Designing a nanobody against an acidic patch on a Vibrio porin

This site on a porin from Vibrio posed an awkward chemical problem. Its loops and strands carried many aspartates and glutamates, mixed with isoleucines, valines and aromatic rings. Burying a carboxylate costs water that must be replaced by other partners, while the nonpolar patches offer little to a charged group. All structures and binding effects here were computed, and experiments would be needed to confirm them.

Target sequence: MKKTLLALIIVSYPLYASENLERLSPSYAGGALQGNYYKSESDSEAGIKLQVGNGKIAGTLDYVNVEDEGEHYGATNLGFKFKTSGLFGGAEINLHSDEHFRHYGNIDPEYGFHFGYDFNPNLYVMWERDKADFDNQNNDYSTVSGDVKQDVVKLGGQMPLSNSVYLTGNIGWLQQQIDIDEHHSSVSDRTERRGIADVGIQYINANGFNVGVDVAYNDETSVNFVIGRYF

Starting nanobody: QVQLVESGGGLVQAGGSLRLSCAASGFKRKIILSAWYRQAPGKEREWVAAIWSDGDDSKYADSVKGRFTISRDNAKNTVYLQMNSLKPEDTAVYYCYVLSRFQYWGQGTQVTVSA

Predicted starting complex, target first:
């Protein structure tokens, strides 16, 4: 009786778990339409993201509205991603940010890429690199130029708690390099390094409807809510 | 609402000293770098000095090196520019600059050095 029940549980989980586990991996290259709300001590974001793909390659288009230090701005990003035999990667670019964002300078990533590997449906490793330049402005007030580069390496995963409820998480290491030049001399560069982590709970039903929440730590605590549909 | 408020400008004779202050408020993010710039009439705004948020690393333009000292009081969120051995060529509007998530500029304070 004990062995029979365990075998039934094991057999029942693999089919659903594999499909929704793939949807929760950063390697997912199928369809999705999702909205989110992010909140930290420093900022908040509301966003919408469309992904269209065939399971091996996908394009993404997203729009975010950000509140940061009392400023509001919007940004639109275009992405591409692929996966093959456990390997995955992609790139993202900023298509547009509003004029207010450009006037104050830009430390948000302007472009980035990522690469990773799915060891199995539950576990992955991933590297992200993002870069933003500033003093790429057409105004007379700024004589400061430079860039911010951010690297993240993380080990992440997802596991079923039930047929429709999943636990997600990442642990990682972040390196941020800030290189600043004054108009007539190089001021210096700085490198900051820290650990990061997140954990979340996701609901995904048979129709691909999803809702979830995750809590993250990256120098400060944040919460992100998501609602959407996989297709 | 980020605010930068400069103070300490004025009229001084050559060889004299002034201390400029820039009080920063309304920042939710860590300040990365603070700096002073100046603009003389009819000239481009030029960099004078910069200091990183931890106060250990400061840099100066060659024209002010040895005469000016930038410093920061983290408890007051205030950056200072001590200007010694002032010259008529130092006459300008002095601007506070702060880099955090965004770039911010103060309104400027006039420094006039008479011969």
């Amino acid at each position: 009786m004990k062995k029979t029940l365990l075998a039934l549980i094991i057999v029942s989980y693999p089919l659903y778990a594999s499909e929704n586990l793939e949807r929760l991996s950063p390697s997912y290259a199928g369809g999705a339409l999702q909205g989110n709300y992010y909140k930290s001590e420093s900022d908040s974001e509301a966003g919408i993201k469309l992904q269209v793909g065939n399971g091996k390659i996908a394009g993404t288009l997203d729009y975010v509205n950000v509140e940061d230090e009392g400023e509001h701005y919007g940004a639109t990003n275009l992405g591409f991603k692929f996966k093959t035999s456990g390997l995955f990667g992609g790139a993202e670019i900023n298509l547009h940010s509003d004029e207010h964002f450009r006037h104050y300078g830009n430390i948000d990533p302007e472009y980035g890429f990522h690469f990773g590997y799915d060891f199995n449906p539950n576990l992955y490793v991933m590297w992200e690199r993002d870069k933003a330049d500033f003093d790429n402005q057409n105004n007379d007030y700024s004589t400061v130029s430079g860039d911010v580069k951010q690297d993240v390496v993380k080990l992440g995963g997802q596991m079923p708690l039930s047929n429709s409820v999943y636990l997600t998480g990442n642990i990682g290491w972040l390196q941020q390099q800030i290189d600043i030049d004054e108009h007539h001399s190089s001021v210096s560069d700085r490198t900051e390094r820290r650990g990061i982590a997140d954990v979340g709970i996701q609901y995904i039903n048979a129709n691909g409807f999803n809702v979830g929440v995750d809590v993250a730590y990256n120098d400060e605590t944040s919460v992100n809510f998501v609602i959407g549909r996989y297709f | 609402q980020v605010q930068l408020v400069e103070s300490g400008g004025g009229l001084v004779q050559a060889g004299g000293s002034l201390r400029l202050s820039c009080a920063a408020s309304g920042f939710k993010r860590k300040i990365i770098l603070s700096a002073w710039y100046r603009q003389a009439p009819g000239k481009e705004r030029e960099w004078v000095a910069a200091i990183w948020s931890d106060g250990d690393d400061s840099k100066y333009a060659d024209s002010v090196k040895g005469r000016f000292t930038i410093s920061r009081d983290n408890a007051k969120n205030t950056v200072y520019l001590q200007m010694n051995s002032l010259k008529p060529e130092d006459t300008a509007v002095y601007y506070c600059y702060v880099l955090s998530r965004f770039q911010y500029w103060g309104q400027g304070t006039q420094v006039t050095v008479s011969a």

Numbering runs sequentially along each chain, with no antibody scheme. Residues belong to the nanobody unless marked as the target's. Each design was built on, and compared with, the current lead, initially the starting sequence.

The first design combined Gly26→Asp, Leu33→Arg and Ala35→Tyr in CDR1 with Ser100→Thr in CDR3, and was expected to be a stronger binder. Arg33 kept leucine's contact with target Ile180 and added a salt bridge to target Glu182 and a hydrogen bond to target Ser188. Arginine plausibly suited this spot because it has both a nonpolar stem and a charged tip. Tyr35 reached target Val144 and Glu182, Asp26 made no lasting contact, and Thr100 lost serine's hydrogen bond to target Glu69. The pose also shifted, which complicated assigning credit. All four changes entered the lead.

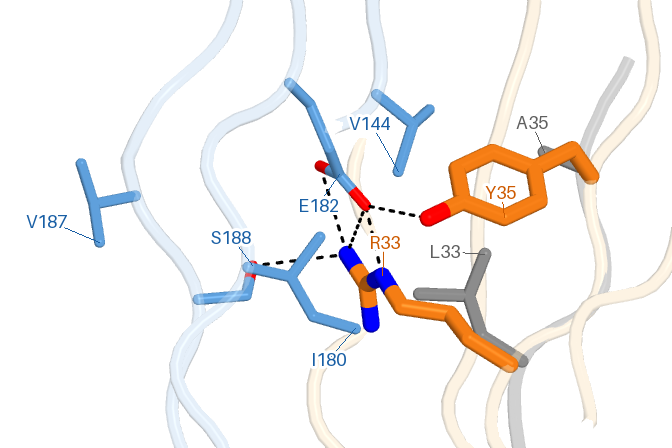
Leu33→Arg and Ala35→Tyr near target Val144, Ile180, Glu182 and Ser188, with old side chains gray, new ones orange and target residues blue. The close-ups each come from a single predicted structure, whose polar contacts are dashed; the text goes by what most predictions agree on, which may be fewer bonds.

Lys28→Tyr, Asp54→Val, Arg101→Tyr and Phe102→Tyr together were predicted to destabilize the complex. In CDR2, Val54 gave up the salt bridge to target Arg190. In CDR3, Tyr101 traded a salt bridge with target Asp68 for contacts with target Ile107, Val148 and Gln176. Tyr102 gained a hydrogen bond to that aspartate and Tyr28 stayed against target Ser42, but apparently this did not cover the losses.

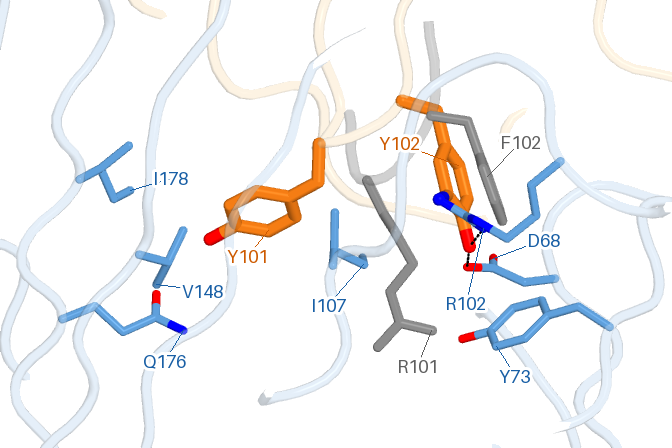
Phe102→Tyr and Arg101→Tyr with target Asp68, Tyr73, Ile107, Val148 and Gln176.

Arg29→Tyr with Arg33→Asn was predicted to be very harmful. No reliable pose emerged, so the new contacts were unknown. The arginines had paired with separate acidic spots, Arg29 with target Asp43 and Asp68 and Arg33 with target Glu182, and neither replacement carried a charge.

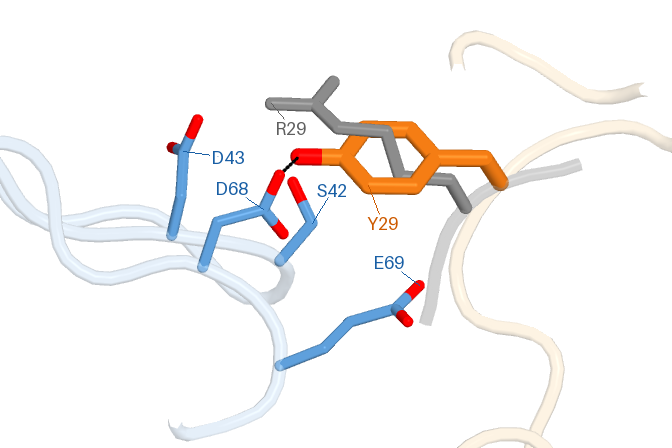
Arg29→Tyr with target Ser42, Asp43, Asp68 and Glu69.

Arg29→Lys, Arg101→Lys, Phe102→Met and Tyr104→Phe left predicted binding about the same, and the lead stood. Lys29 preserved the salt bridges to target Asp43 and Asp68, suggesting that either cation could serve there. Lys101 lost its pairing with target Asp68 and Phe104 lost a hydrogen bond to target Glu69, while Met102 found contacts with target Glu69, Glu71, His103 and Tyr104.

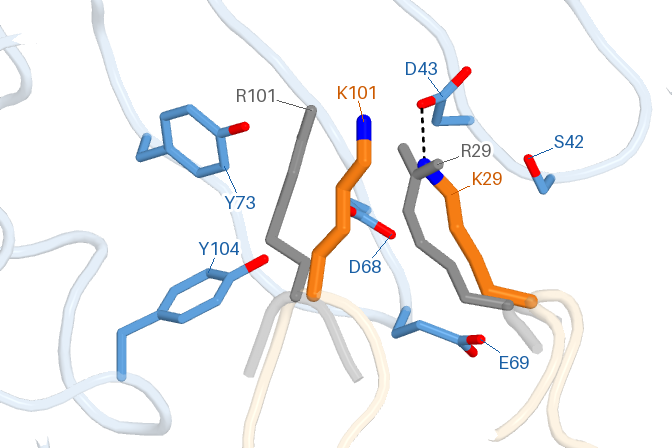
Arg29→Lys and Arg101→Lys with target Asp43, Asp68, Tyr73 and Tyr104.

A design carrying Lys30→Asn, Tyr35→Ile, Tyr97→Asp and Gln103→Thr was expected to be a much weaker binder. It could not be placed with confidence. It removed the lysine that had paired with target Asp219 and added a carboxylate facing an acidic surface, so unfavorable charge was one possible cause.

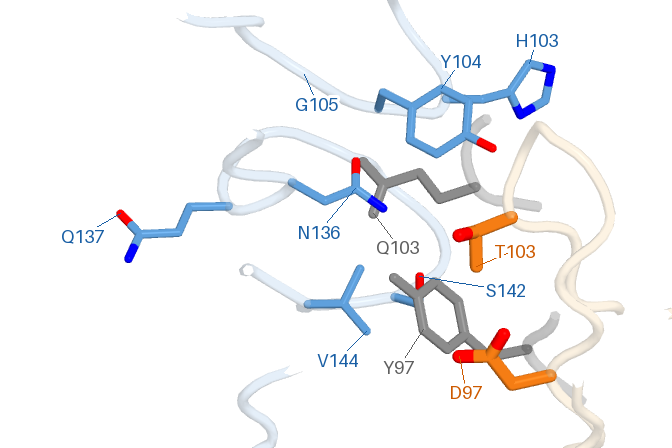
Gln103→Thr and Tyr97→Asp with target Tyr104, Asn136, Ser142 and Val144.

Phe27→Leu with Arg101→Lys was predicted to be harmless, though no improvement, and was not kept. This time Lys101 reproduced arginine's salt bridge to target Asp68 and hydrogen bond to target Tyr73. Position 27 only grazed target Glu69 with either side chain.

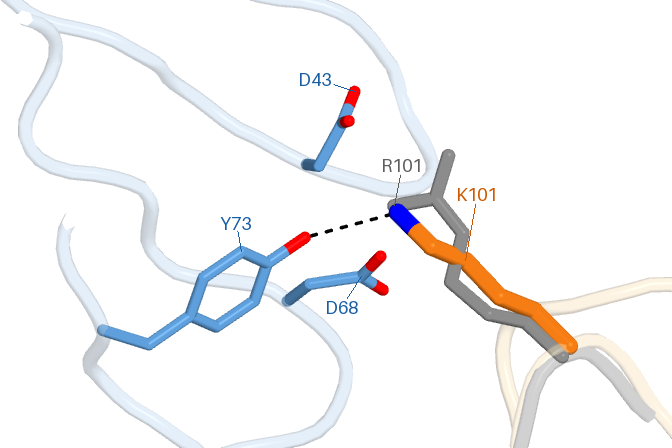
Arg101→Lys with target Asp43, Asp68 and Tyr73.

Pairing Arg33→Tyr with Ser58→Gly was predicted to destabilize the complex. Tyr33 still lay against target Ile180 but lost the polar links to target Glu182 and Ser188. Position 58 made no lasting contact before or after, so the missing arginine tip was the likelier cause, although glycine could also have loosened CDR2.

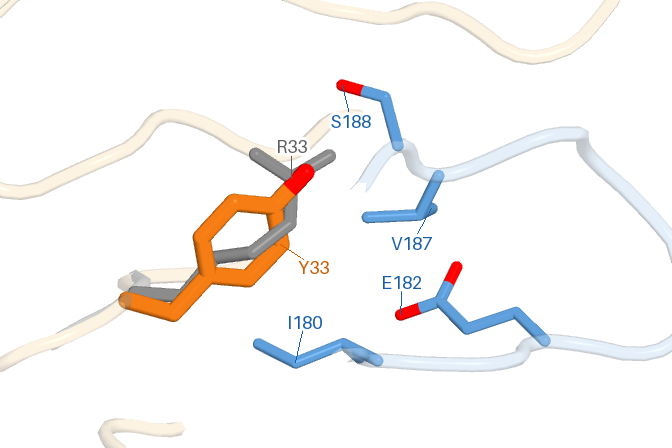
Arg33→Tyr with target Ile180, Glu182 and Ser188.

Ile32→Lys and Arg33→Pro gave what was expected to be a weaker binder. The pose moved, and Pro33 merely brushed target Ile178, with arginine's contacts gone. Lys32 found no steady partner, so moving the positive charge one position along did not replace the salt bridge.

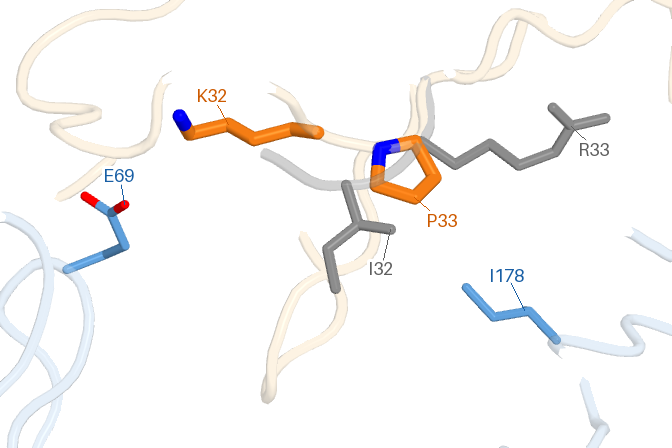
Arg33→Pro and Ile32→Lys with target Glu69 and Ile178, the old binder laid onto the new pose.

Tyr35→Ala with Gln103→Leu was predicted to stabilize the complex. Restoring alanine gave up tyrosine's contacts with target Val144 and Glu182, but others covered both. Leu103 left glutamine's place by target Tyr104 and Asn136 to sit against that valine, a good nonpolar match. Framework Tyr37 settled against target Thr143 and Glu182. This became the current lead, showing that Tyr35 was dispensable, at least alongside Leu103.

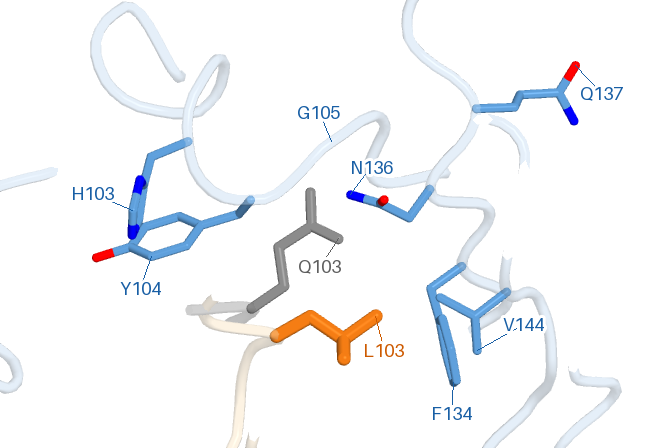
Gln103→Leu with target Tyr104, Phe134, Asn136 and Val144.

Lys28→Asn, Arg33→Asn, Tyr97→Gly and Phe102→Trp were predicted to be strongly harmful as a set. Target Glu182 lost both its salt bridge from Arg33 and its hydrogen bond from Tyr97, which may have left that carboxylate poorly satisfied. Trp102 hydrogen-bonded to target Asp68 but lost phenylalanine's contacts with target Phe101, Tyr104 and Ile107. Asn28 kept the backbone bond to target Glu69.

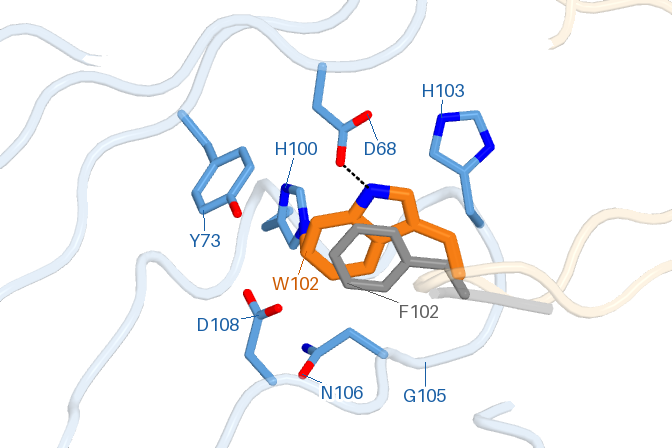
Phe102→Trp with target Asp68, Tyr73, His103 and Asn106.

With Asp26→His, Lys28→Asn, Trp52→Ser and Phe102→Val, the nanobody was expected to be a far weaker binder. The model offered no trustworthy pose. Trp52 had spread across target Ile178, Ile180 and Ser188 through Arg190, and Phe102 had nestled among the target's aromatic rings. Shrinking both probably removed too much buried surface.

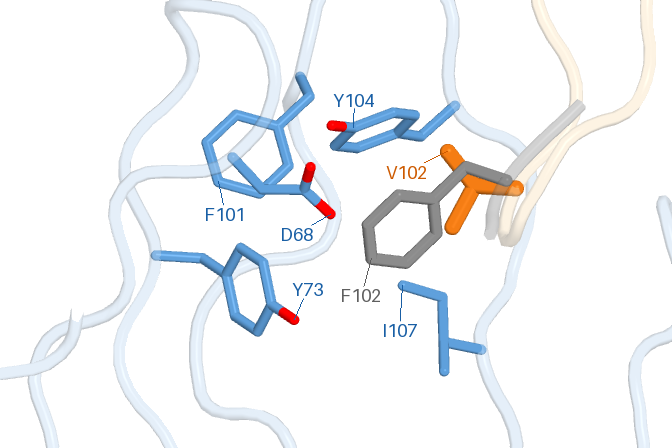
Phe102→Val with target Tyr73, Phe101, Tyr104 and Ile107.

Arg29→Gly plus Tyr97→Phe was predicted to destabilize the complex severely. Gly29 retained the backbone hydrogen bond to target Glu69, but the salt bridges to target Asp43 and Asp68 disappeared. Phe97 still touched target Val144 but had no hydroxyl for target Glu182. Either loss could have mattered.

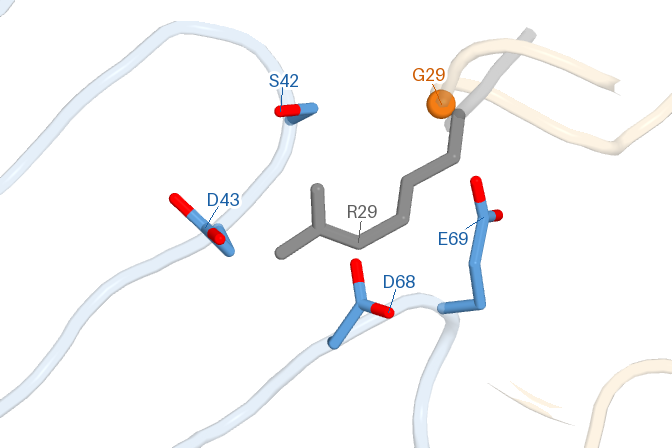
Arg29→Gly with target Ser42, Asp43, Asp68 and Glu69.

Combining Arg33→Tyr with Leu103→Gln was predicted to be harmful. Here Tyr33 did hydrogen-bond to target Glu182, but a neutral hydroxyl may have been a poor substitute for a charge. Gln103 left target Val144 for target Phe134 and the backbone of target Tyr104.

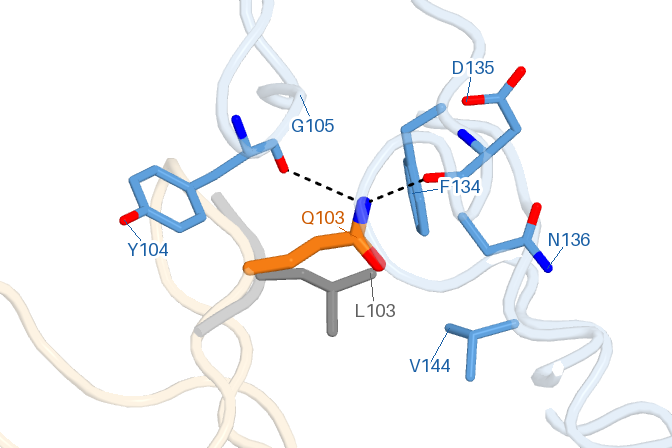
Leu103→Gln with target Tyr104, Phe134, Asn136 and Val144.

Arg33→Tyr with Leu99→Asp was expected to make a much weaker binder. No dependable pose was found. Both original residues had touched target Ile180. Since other Tyr33 designs had suffered less, a carboxylate beside that nonpolar patch was a reasonable suspect.

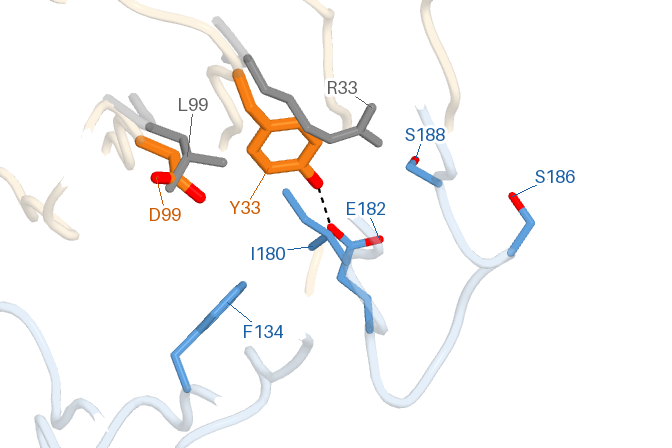
Arg33→Tyr and Leu99→Asp with target Phe134, Ile180 and Glu182.

Ile31→Phe and Ser34→Gly, both in CDR1, were predicted to be helpful. Neither position held a steady target contact before or after, so direct contacts did not explain the gain. A subtle reshaping of the loop was possible, since Ile32 now met target Ile178. Farther away, Arg101 gained a backbone hydrogen bond with target Ile107 and contact with target Asp108. Both changes were carried forward.

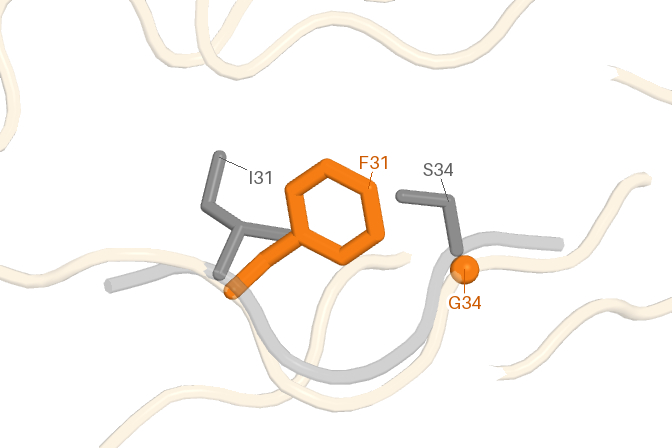
Ile31→Phe and Ser34→Gly, with no target residue close enough to be drawn.

Asp57→Gln with Tyr97→Val was expected to yield a weaker binder. Gln57 lost the hydrogen bond to target Ser188. Val97, shorter than tyrosine and without its hydroxyl, reached neither target Val144 nor Glu182.

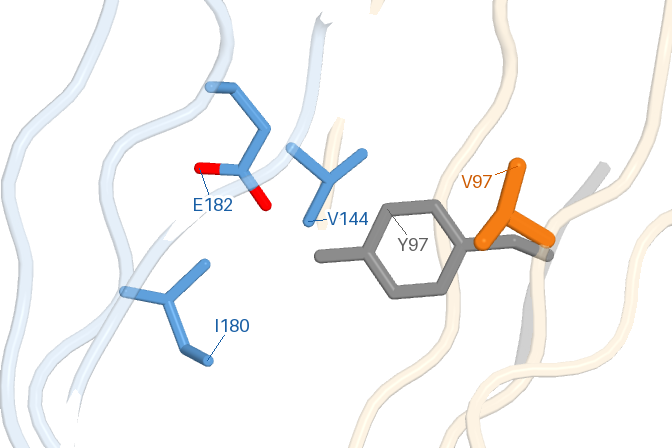
Tyr97→Val with target Val144, Ile180 and Glu182.

Phe27→Tyr and Phe102→Leu were predicted to destabilize the complex. Tyr27 rested on target Glu69 as before, whereas Leu102 exchanged target Tyr73, Tyr104 and Asn106 for target Phe101. Since methionine had been tolerated earlier, the problem may have been leucine's shape or reach more than the missing ring.

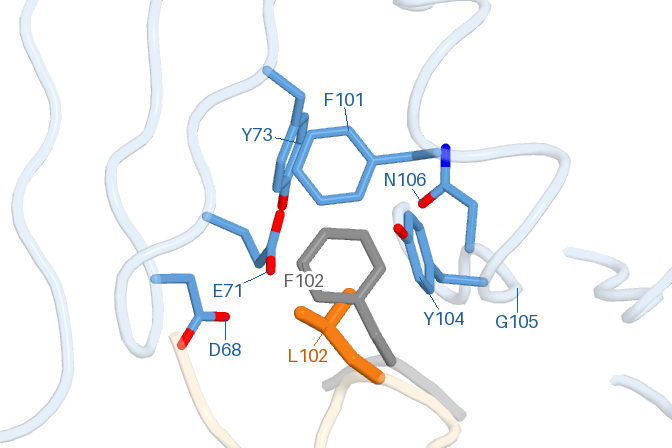
Phe102→Leu with target Tyr73, Phe101, Tyr104 and Asn106.

The best design overall carried Gly26→Asp, Ile31→Phe, Leu33→Arg, Ser34→Gly, Ser100→Thr and Gln103→Leu. It was expected to be a far stronger binder than the starting nanobody, and its interface was modelled with confidence.

Final nanobody: QVQLVESGGGLVQAGGSLRLSCAASDFKRKFIRGAWYRQAPGKEREWVAAIWSDGDDSKYADSVKGRFTISRDNAKNTVYLQMNSLKPEDTAVYYCYVLTRFLYWGQGTQVTVSA

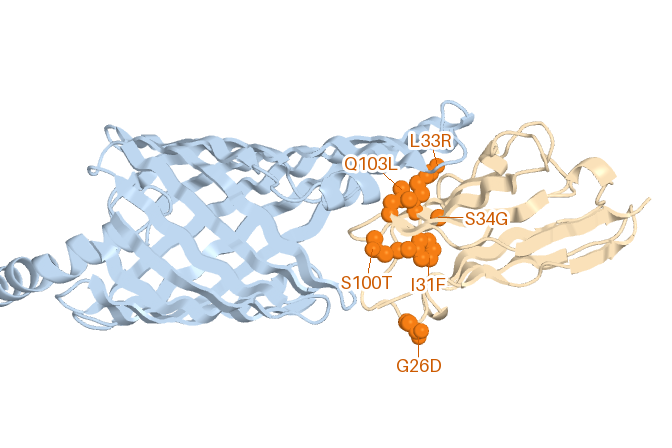
The whole final complex, with the target pale blue, the binder pale orange and side chains that differ from the start as orange spheres.

No change was tested alone, so the lessons rest on patterns. The predictions favored positive charges placed directly against the target's acids: arginine or lysine at 29 for target Asp43 and Asp68, and arginine at 33, spanning target Ile180 and Glu182. Either cation also served at 101. They favored Tyr97 for target Val144 and Glu182, Leu103 for the same valine, broad Trp52 over target Ile178 and Ile180, and Phe102 among the target's tyrosines. Asp54 and Asp57 had specific partners in target Arg190 and Ser188, and Phe31 with Gly34 seemed to help indirectly. The predictions argued against neutral residues at 29 or 33, new carboxylates at 97 or 99, and small or branched replacements for the rings at 52, 97 and 102.